# A nanobody against a DUF4440 domain protein

The target is a DUF4440 domain-containing protein from Gammaproteobacteria, and the sequence used here may be just one domain of it. Its site consists mainly of two helical stretches and the loop between them. The binder is a 116-residue nanobody (VHH), numbered sequentially along the chain rather than by an antibody scheme.

Target: MTDLLQHLRTLEAELHHPGVACSGERLAQLLHPQFHEVGRSGRRYDRDTVIAHLAQARGPTALAAQDYVLQALGPDCALLCYQSLHREGDGTQTALRASIWRRTPQGWQLFYHQGTAVPR

Starting nanobody: QVQLVESGGGLVQPGGRLRLSCAASGFTFPIIVAQWYRQSPGTERELVAAIYYSDDYTDYGDSVKGRFTISRDNAKTTVYLEMNSLKPEDTATYYCSAYDESGQYWGRGTQVTVSS

Computed backbone of the complex, before any changes:
Amino acid sequence: MTDLLQHLRTLEAELHHPGVACSGERLAQLLHPQFHEVGRSGRRYDRDTVIAHLAQARGPTALAAQDYVLQALGPDCALLCYQSLHREGDGTQTALRASIWRRTPQGWQLFYHQGTAVPR
Amino acid sequence: QVQLVESGGGLVQPGGRLRLSCAASGFTFPIIVAQWYRQSPGTERELVAAIYYSDDYTDYGDSVKGRFTISRDNAKTTVYLEMNSLKPEDTATYYCSAYDESGQYWGRGTQVTVSS
Repeated sequence: MTDLLQHLRTLEAELHHPGVACSGERLAQLLHPQFHEVGRSGRRYDRDTVIAHLAQARGPTALAAQDYVLQALGPDCALLCYQSLHREGDGTQTALRASIWRRTPQGWQLFYHQGTAVPR
Repeated sequence: QVQLVESGGGLVQPGGRLRLSCAASGFTFPIIVAQWYRQSPGTERELVAAIYYSDDYTDYGDSVKGRFTISRDNAKTTVYLEMNSLKPEDTATYYCSAYDESGQYWGRGTQVTVSS
């Protein structure tokens, strides 16, 4: 496992586990100023909406992540892909996830995230 | 098996200082974030401080900013809370917590009492 893969996997995981513990200041540092995402529903969310939602989360999410693959897209840009599993109701929902991370003077910041639901 | 063991609590006068330690062991995955929480009887547990292991970024609750400092050692086995300018309202049980990719773990807590 490359050093960059482990680093970006750890940063990605901060968004999965620390619910109320992940402050608005940490989220603002971790998310690129131009961050946006597309959720599993196909809805678009801007940075401020995502920060407000995550800062209000109560407790860790019921998300497990696996099968991480990293592709460097340049010296300051990387694509991190993985599979997530969520417990929702009586079943497990699987999504394929893609994150674009950019290296900035503030460190690596999440530039884009997309989740794609896998049909049951 | 994961263990978090707090130490360093005690009785101290207002204006005093204490240093809490949290010894961490048994983690299978790298620690993502370590935190100190506190709780007084009849209140909800509140976040005091957090340190993110990826870059040592720190964050603090508003009531302790400027007085408390969270840190960790280079061996990544101990997390500290330096508490300065202690006030009676800082009296609480202080808990160490840490996350790895599998979830959150808690220590048993250490008592801090600030009284004249």

All structures and binding outcomes here come from computation, not measurement.

On the target, one helix presents Arg9, Thr10, Leu11, Ala13 and Glu14, the loop carries His17, Val20 and Ala21, and the next helix presents Glu25, Arg26 and Gln29. Each step makes one change to the baseline, the best design so far.

## CDR2 beside Glu14 and Arg26

Step 1 is Y52H, in CDR2. The binder's Tyr52 rests against target Glu14 and Arg26 and hydrogen-bonds to the backbone of Ala21. When Y52H is introduced into the baseline, predicted binding is essentially unchanged. Histidine loses the Ala21 bond but packs on the same charged pair and gains a hydrogen bond to Glu14, so a smaller ring can apparently do similar work. The baseline keeps tyrosine.

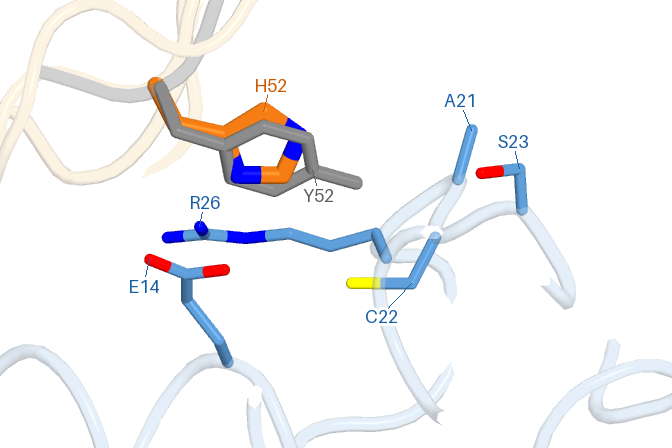
Y52H near target Glu14, Ala21 and Arg26, with the old side chain in gray, the new one in orange and target residues in blue. Here and below, any dashes link polar atoms that lie close in one sampled model; the text counts only contacts that most of the models share.

Step 2 is S54F, in the same loop, where the binder's Ser54 hydrogen-bonds to target Glu14 and Arg26. The S54F variant's modelled binding underperforms the baseline. No reliable bound arrangement emerges, so there are no new contacts to read. A phenyl ring may be too bulky this close to the helix. Serine stays.

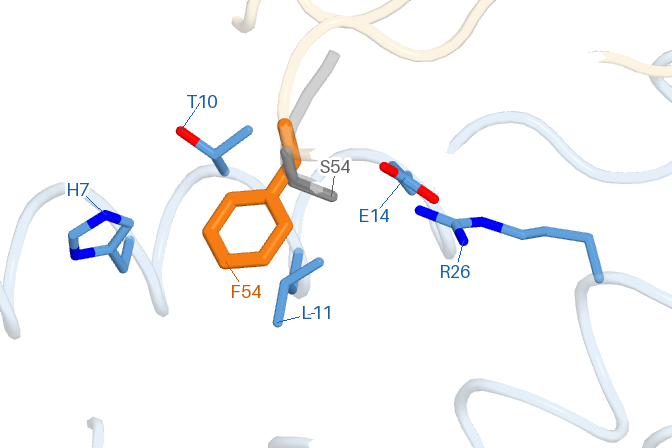
S54F with target Thr10, Leu11, Glu14 and Arg26.

Step 3, S54A, removes the hydroxyl with which Ser54 bonds to target Glu14 and Arg26. For the binder carrying S54A, the predicted association is favored over the baseline. Alanine packs against target Thr10 and Leu11 instead. Hydrogen bonds to exposed charged groups compete with water and often yield little, so a snug methyl group may be worth more. Together with step 2, this suggests a spot for something small and nonpolar. S54A enters the baseline.

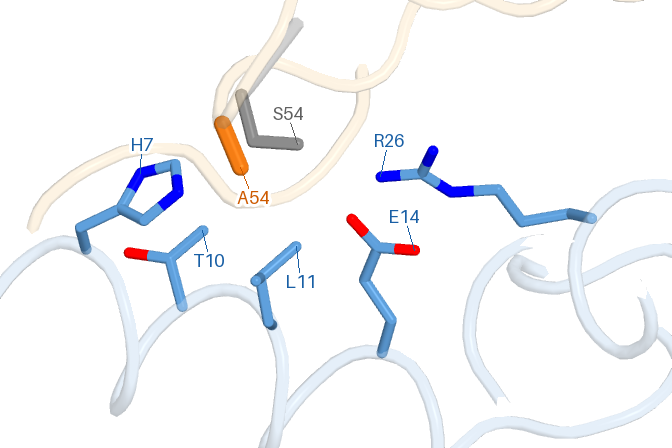
S54A with target Thr10, Leu11, Glu14 and Arg26.

## The two target helices

Step 4 is I32P, in CDR1. The binder's Ile32 lies against target Ala13 and Glu14. Variant I32P behaves as a compromised binder in the prediction. Proline touches Thr10 and Ala13 but no longer Glu14. It also restricts the backbone and lacks an amide hydrogen, so either the shifted packing or an altered loop shape could be responsible. Isoleucine is kept.

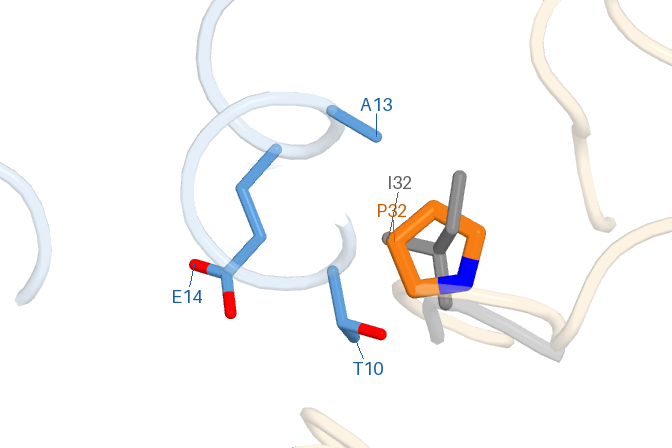
I32P with target Thr10, Ala13 and Glu14.

Step 5 is D55Y, in CDR2, where the binder's Asp55 forms a salt bridge with target Arg26. The D55Y variant's affinity is estimated to be far lower than that of the baseline. The model cannot place this variant on the target with confidence. Losing the charge that pairs with Arg26 is a plausible cause, although the added bulk could also contribute. Aspartate stays.

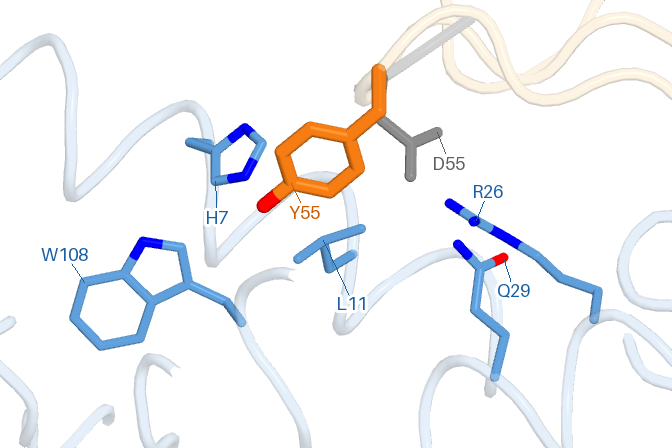
D55Y laid onto the earlier design's pose, with target Leu11, Arg26 and Gln29.

Step 6 is Y52D. In the current baseline, the binder's Tyr52 packs on target Glu14, Ala21, Cys22 and Arg26 and hydrogen-bonds to the backbone of Ala21 and Ser23. Honestly, the Y52D mutant looks like a large step backward in predicted binding. It yields no dependable docked structure. Aspartate could in principle pair with Arg26, but it gives up the ring's surface and would put a negative charge near Glu14, and both probably count against it. Tyrosine is retained.

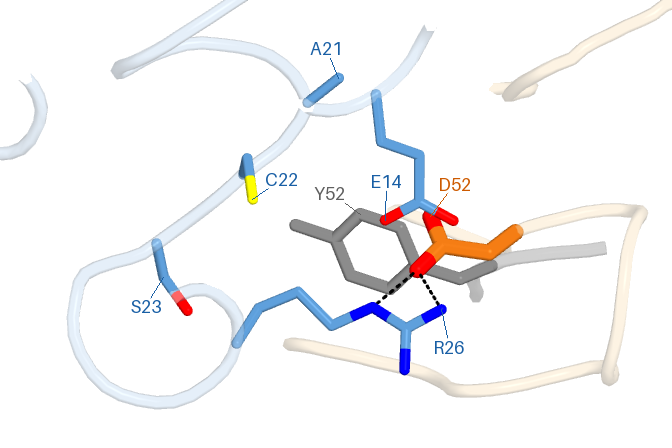
Y52D with target Glu14, Ala21, Cys22, Ser23 and Arg26.

## CDR3 and CDR1 along the loop and first helix

Step 7 is Y99L, in CDR3. The binder's Tyr99 sits against His17, Val20 and Ala21 of the target loop. When Y99L is introduced into the baseline, predicted binding is greatly improved. Leucine keeps the His17 and Val20 contacts, and binder Gln104 now reaches Val20 as well. Elsewhere, binder Val33 loses contact with Ala21, and Tyr52 loses its Ala21 backbone bond and its packing on Cys22.

The contacts alone do not explain so large a gain. One reading is that a compact hydrophobic side chain fits this largely nonpolar patch better than a long ring with a hydroxyl. The baseline now carries S54A and Y99L.

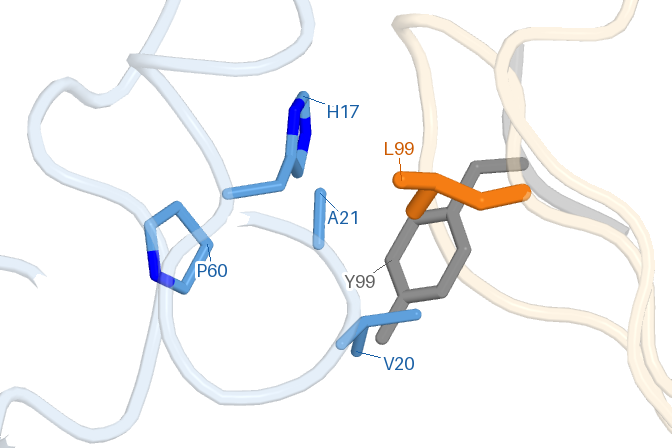
Y99L with target His17, Val20 and Ala21.

Step 8, I32V, trims one carbon from the CDR1 isoleucine that packs on target Ala13 and Glu14. The I32V variant's computed binding parallels the baseline. Valine holds both contacts and adds Thr10, while the backbone of binder Glu101 gains a hydrogen bond to target His17. Unlike proline, valine preserves isoleucine's branched shape and backbone behavior, which is probably what matters here. The baseline keeps Ile32.

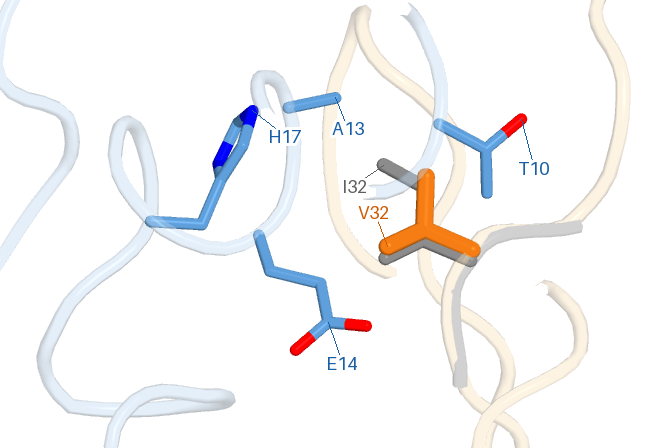
I32V with target Thr10, Ala13, Glu14 and His17.

Step 9 is E101F, in CDR3, where the binder's Glu101 makes a salt bridge with target Arg9. For the binder carrying E101F, the modelled association is on par with the baseline. Phenylalanine lies against Arg9 and Ala13. An aromatic ring can pack well on arginine, so the new contact may offset the lost charge pair, or this position may simply contribute little. Glutamate stays.

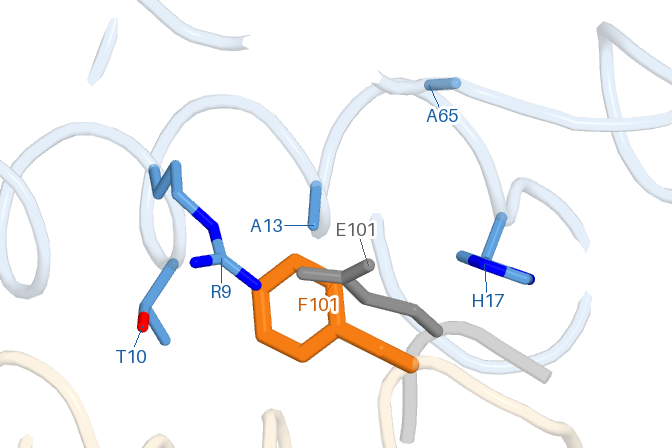
E101F with target Arg9, Thr10 and Ala13.

Step 10 is I31K, in CDR1. The binder's Ile31 only grazes target Thr10. Variant I31K is predicted to behave as a severely compromised binder. No trustworthy complex is obtained, and such a light original contact does not account for the drop. Isoleucine might help hold CDR1 in shape, or lysine's charge might be unwelcome near the helix bearing Arg9. The change is set aside.

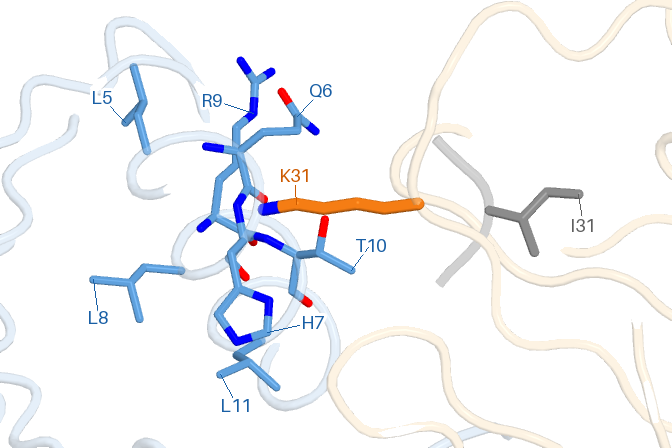
I31K laid onto the earlier design's pose, with target Gln6, Arg9 and Thr10.

## Around Val20 and Ala21

Step 11 is Y52W. The binder's Tyr52 now packs on target Glu14, Ala21 and Arg26. The Y52W variant's affinity is estimated to be much lower than that of the baseline. Yet tryptophan keeps all that packing and hydrogen-bonds to Glu14 and the Ala21 backbone. Binder Val33 also regains Ala21, while Ala54 loses contact with Thr10. The contacts give no clear explanation, though the larger ring may push CDR2 away from its seat on the helix. Tyrosine stays.

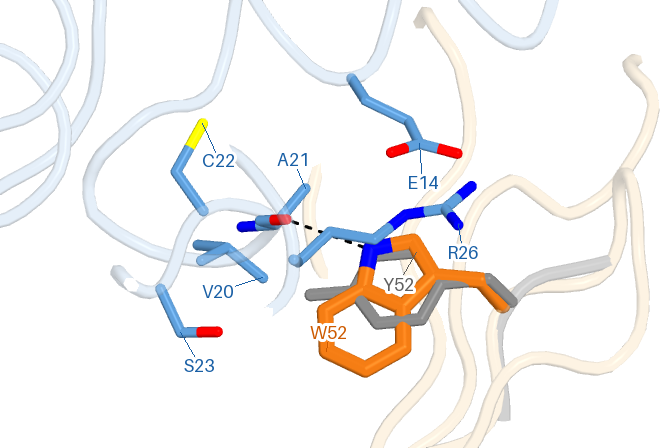
Y52W with target Glu14, Val20, Ala21 and Arg26.

Step 12 is L99D, replacing the CDR3 leucine that packs on target His17 and Val20. Honestly, the L99D mutant looks like a major setback in the model. Aspartate leaves Val20 and only brushes His17. Nearby, binder Gln35 loses its hydrogen bond to the Val20 backbone, Gln104 loses its packing on Val20, and Tyr52 comes off Ala21. A carboxylate is costly to strip of water, and it seems to loosen the binder's hold along this loop. Leucine is kept.

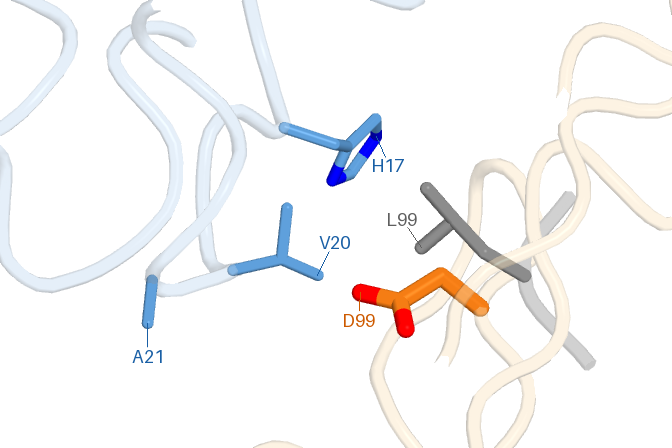
L99D with target His17, Val20 and Ala21.

Step 13, L99E, puts a longer acid in place of the same leucine against target His17 and Val20. When L99E is introduced into the baseline, predicted binding is sharply weakened. Glutamate reaches Val20 but not His17. Binder Gln35 again loses its backbone bond, Tyr52 trades Ala21 for Cys22, and Asp55 comes close to the like-charged target Glu14. Since both acids fare badly, the trouble is probably the charge more than the length. The baseline is unchanged.

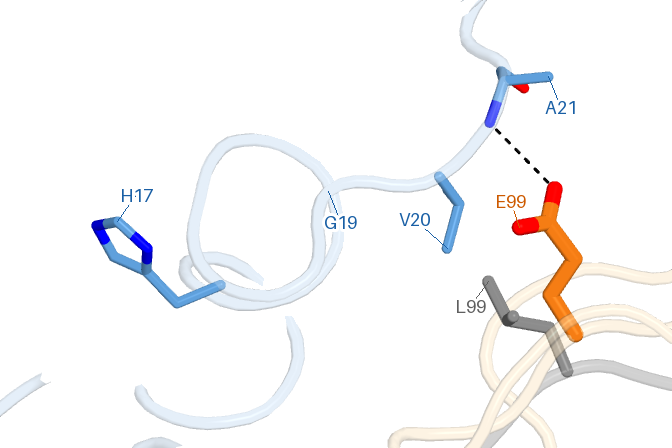
L99E with target His17, Gly19, Val20 and Ala21.

Step 14 is V33L, in CDR1, where the binder's Val33 makes only marginal contact with target Val20. The V33L variant's expected binding matches that of the baseline. Leucine packs on Ala21, so there appears to be room for a slightly larger hydrophobic group, but no reward for it. Valine stays.

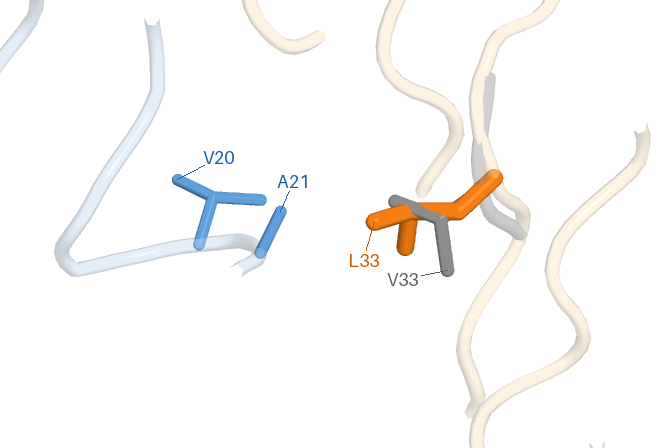
V33L with target Val20 and Ala21.

## Between Glu14 and Arg26

Step 15 is Y52L, exchanging the binder ring that lies on target Glu14, Ala21 and Arg26 for a branched chain. For the binder carrying Y52L, the computed association is disfavored relative to the baseline. Leucine touches the same residues and binder Val33 picks up Ala21, but binder Asp55 ends up near the like-charged Glu14. Given that histidine was tolerated, a flat ring probably suits the space between these long charged side chains better than an aliphatic group. Tyrosine is retained.

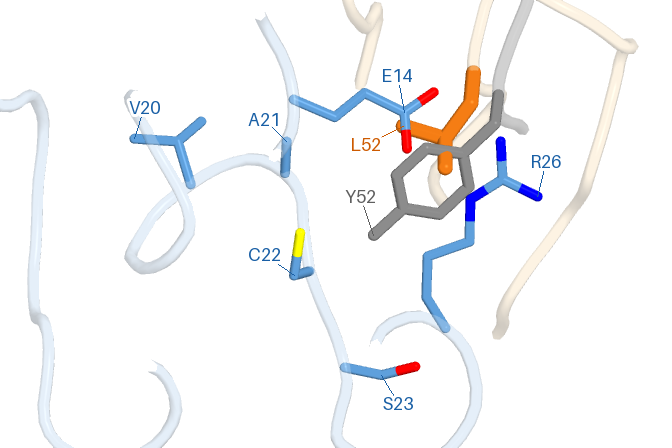
Y52L with target Glu14, Ala21 and Arg26.

Step 16, Y52K, places a positive charge where the binder's Tyr52 meets target Glu14, Ala21 and Arg26. Variant Y52K behaves as a much poorer binder in the prediction. Lysine forms a salt bridge with Glu14 and still packs on Glu14 and Arg26, but it loses Ala21 and brings its charge close to that of Arg26. The unfavorable pairing of binder Asp59 with target Glu25 disappears, without rescuing the design. With aspartate also faring badly, the likely lesson is that either charge here meets a repelling neighbor. Tyrosine stays.

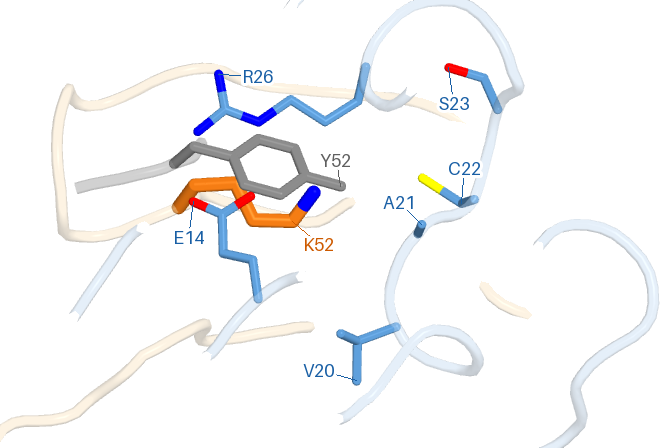
Y52K with target Glu14, Ala21 and Arg26.

## What the target wants from a binder

The best design carries S54A and Y99L. It is predicted to bind far better than the starting nanobody, with a confidently modelled interface.

Final nanobody: QVQLVESGGGLVQPGGRLRLSCAASGFTFPIIVAQWYRQSPGTERELVAAIYYADDYTDYGDSVKGRFTISRDNAKTTVYLEMNSLKPEDTATYYCSALDESGQYWGRGTQVTVSS

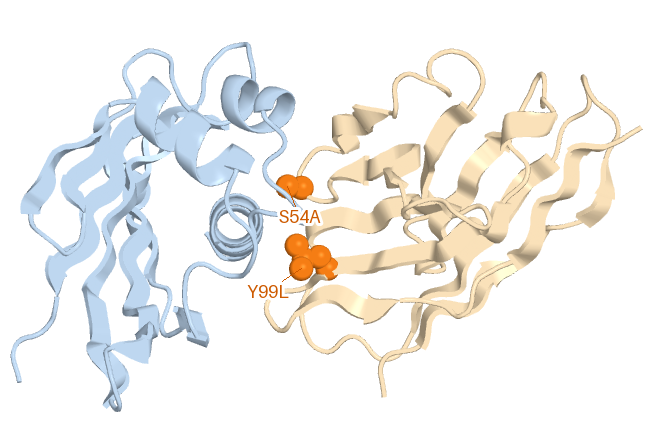
The whole final complex, with the target in pale blue, the binder in pale orange and the side chains changed by S54A and Y99L as orange spheres.

The predictions favor a compact hydrophobic side chain at binder position 99, against target His17 and Val20, with binder Gln35 and Gln104 also holding Val20. At position 54 they favor alanine, which packs on target Thr10 and Leu11 while its backbone hydrogen-bonds to His7. Position 52, between target Glu14 and Arg26, does best with a medium-sized, uncharged ring: tyrosine, or histidine as tested in the starting design.

Binder Asp55 is worth keeping opposite Arg26, beside Tyr57, which packs on Arg26 and Gln29. Position 32 suits isoleucine or valine against Ala13 and Glu14. Positions 33 and 101 are more forgiving, accepting leucine and phenylalanine respectively without gain.

The predictions disfavor acids at 99, either charge at 52, and leucine or tryptophan there too. They also argue against large rings at 54 and 55, proline at 32 and lysine at 31. Across this site, side chains of fitting size and polarity appear to matter more than extra hydrogen bonds or salt bridges.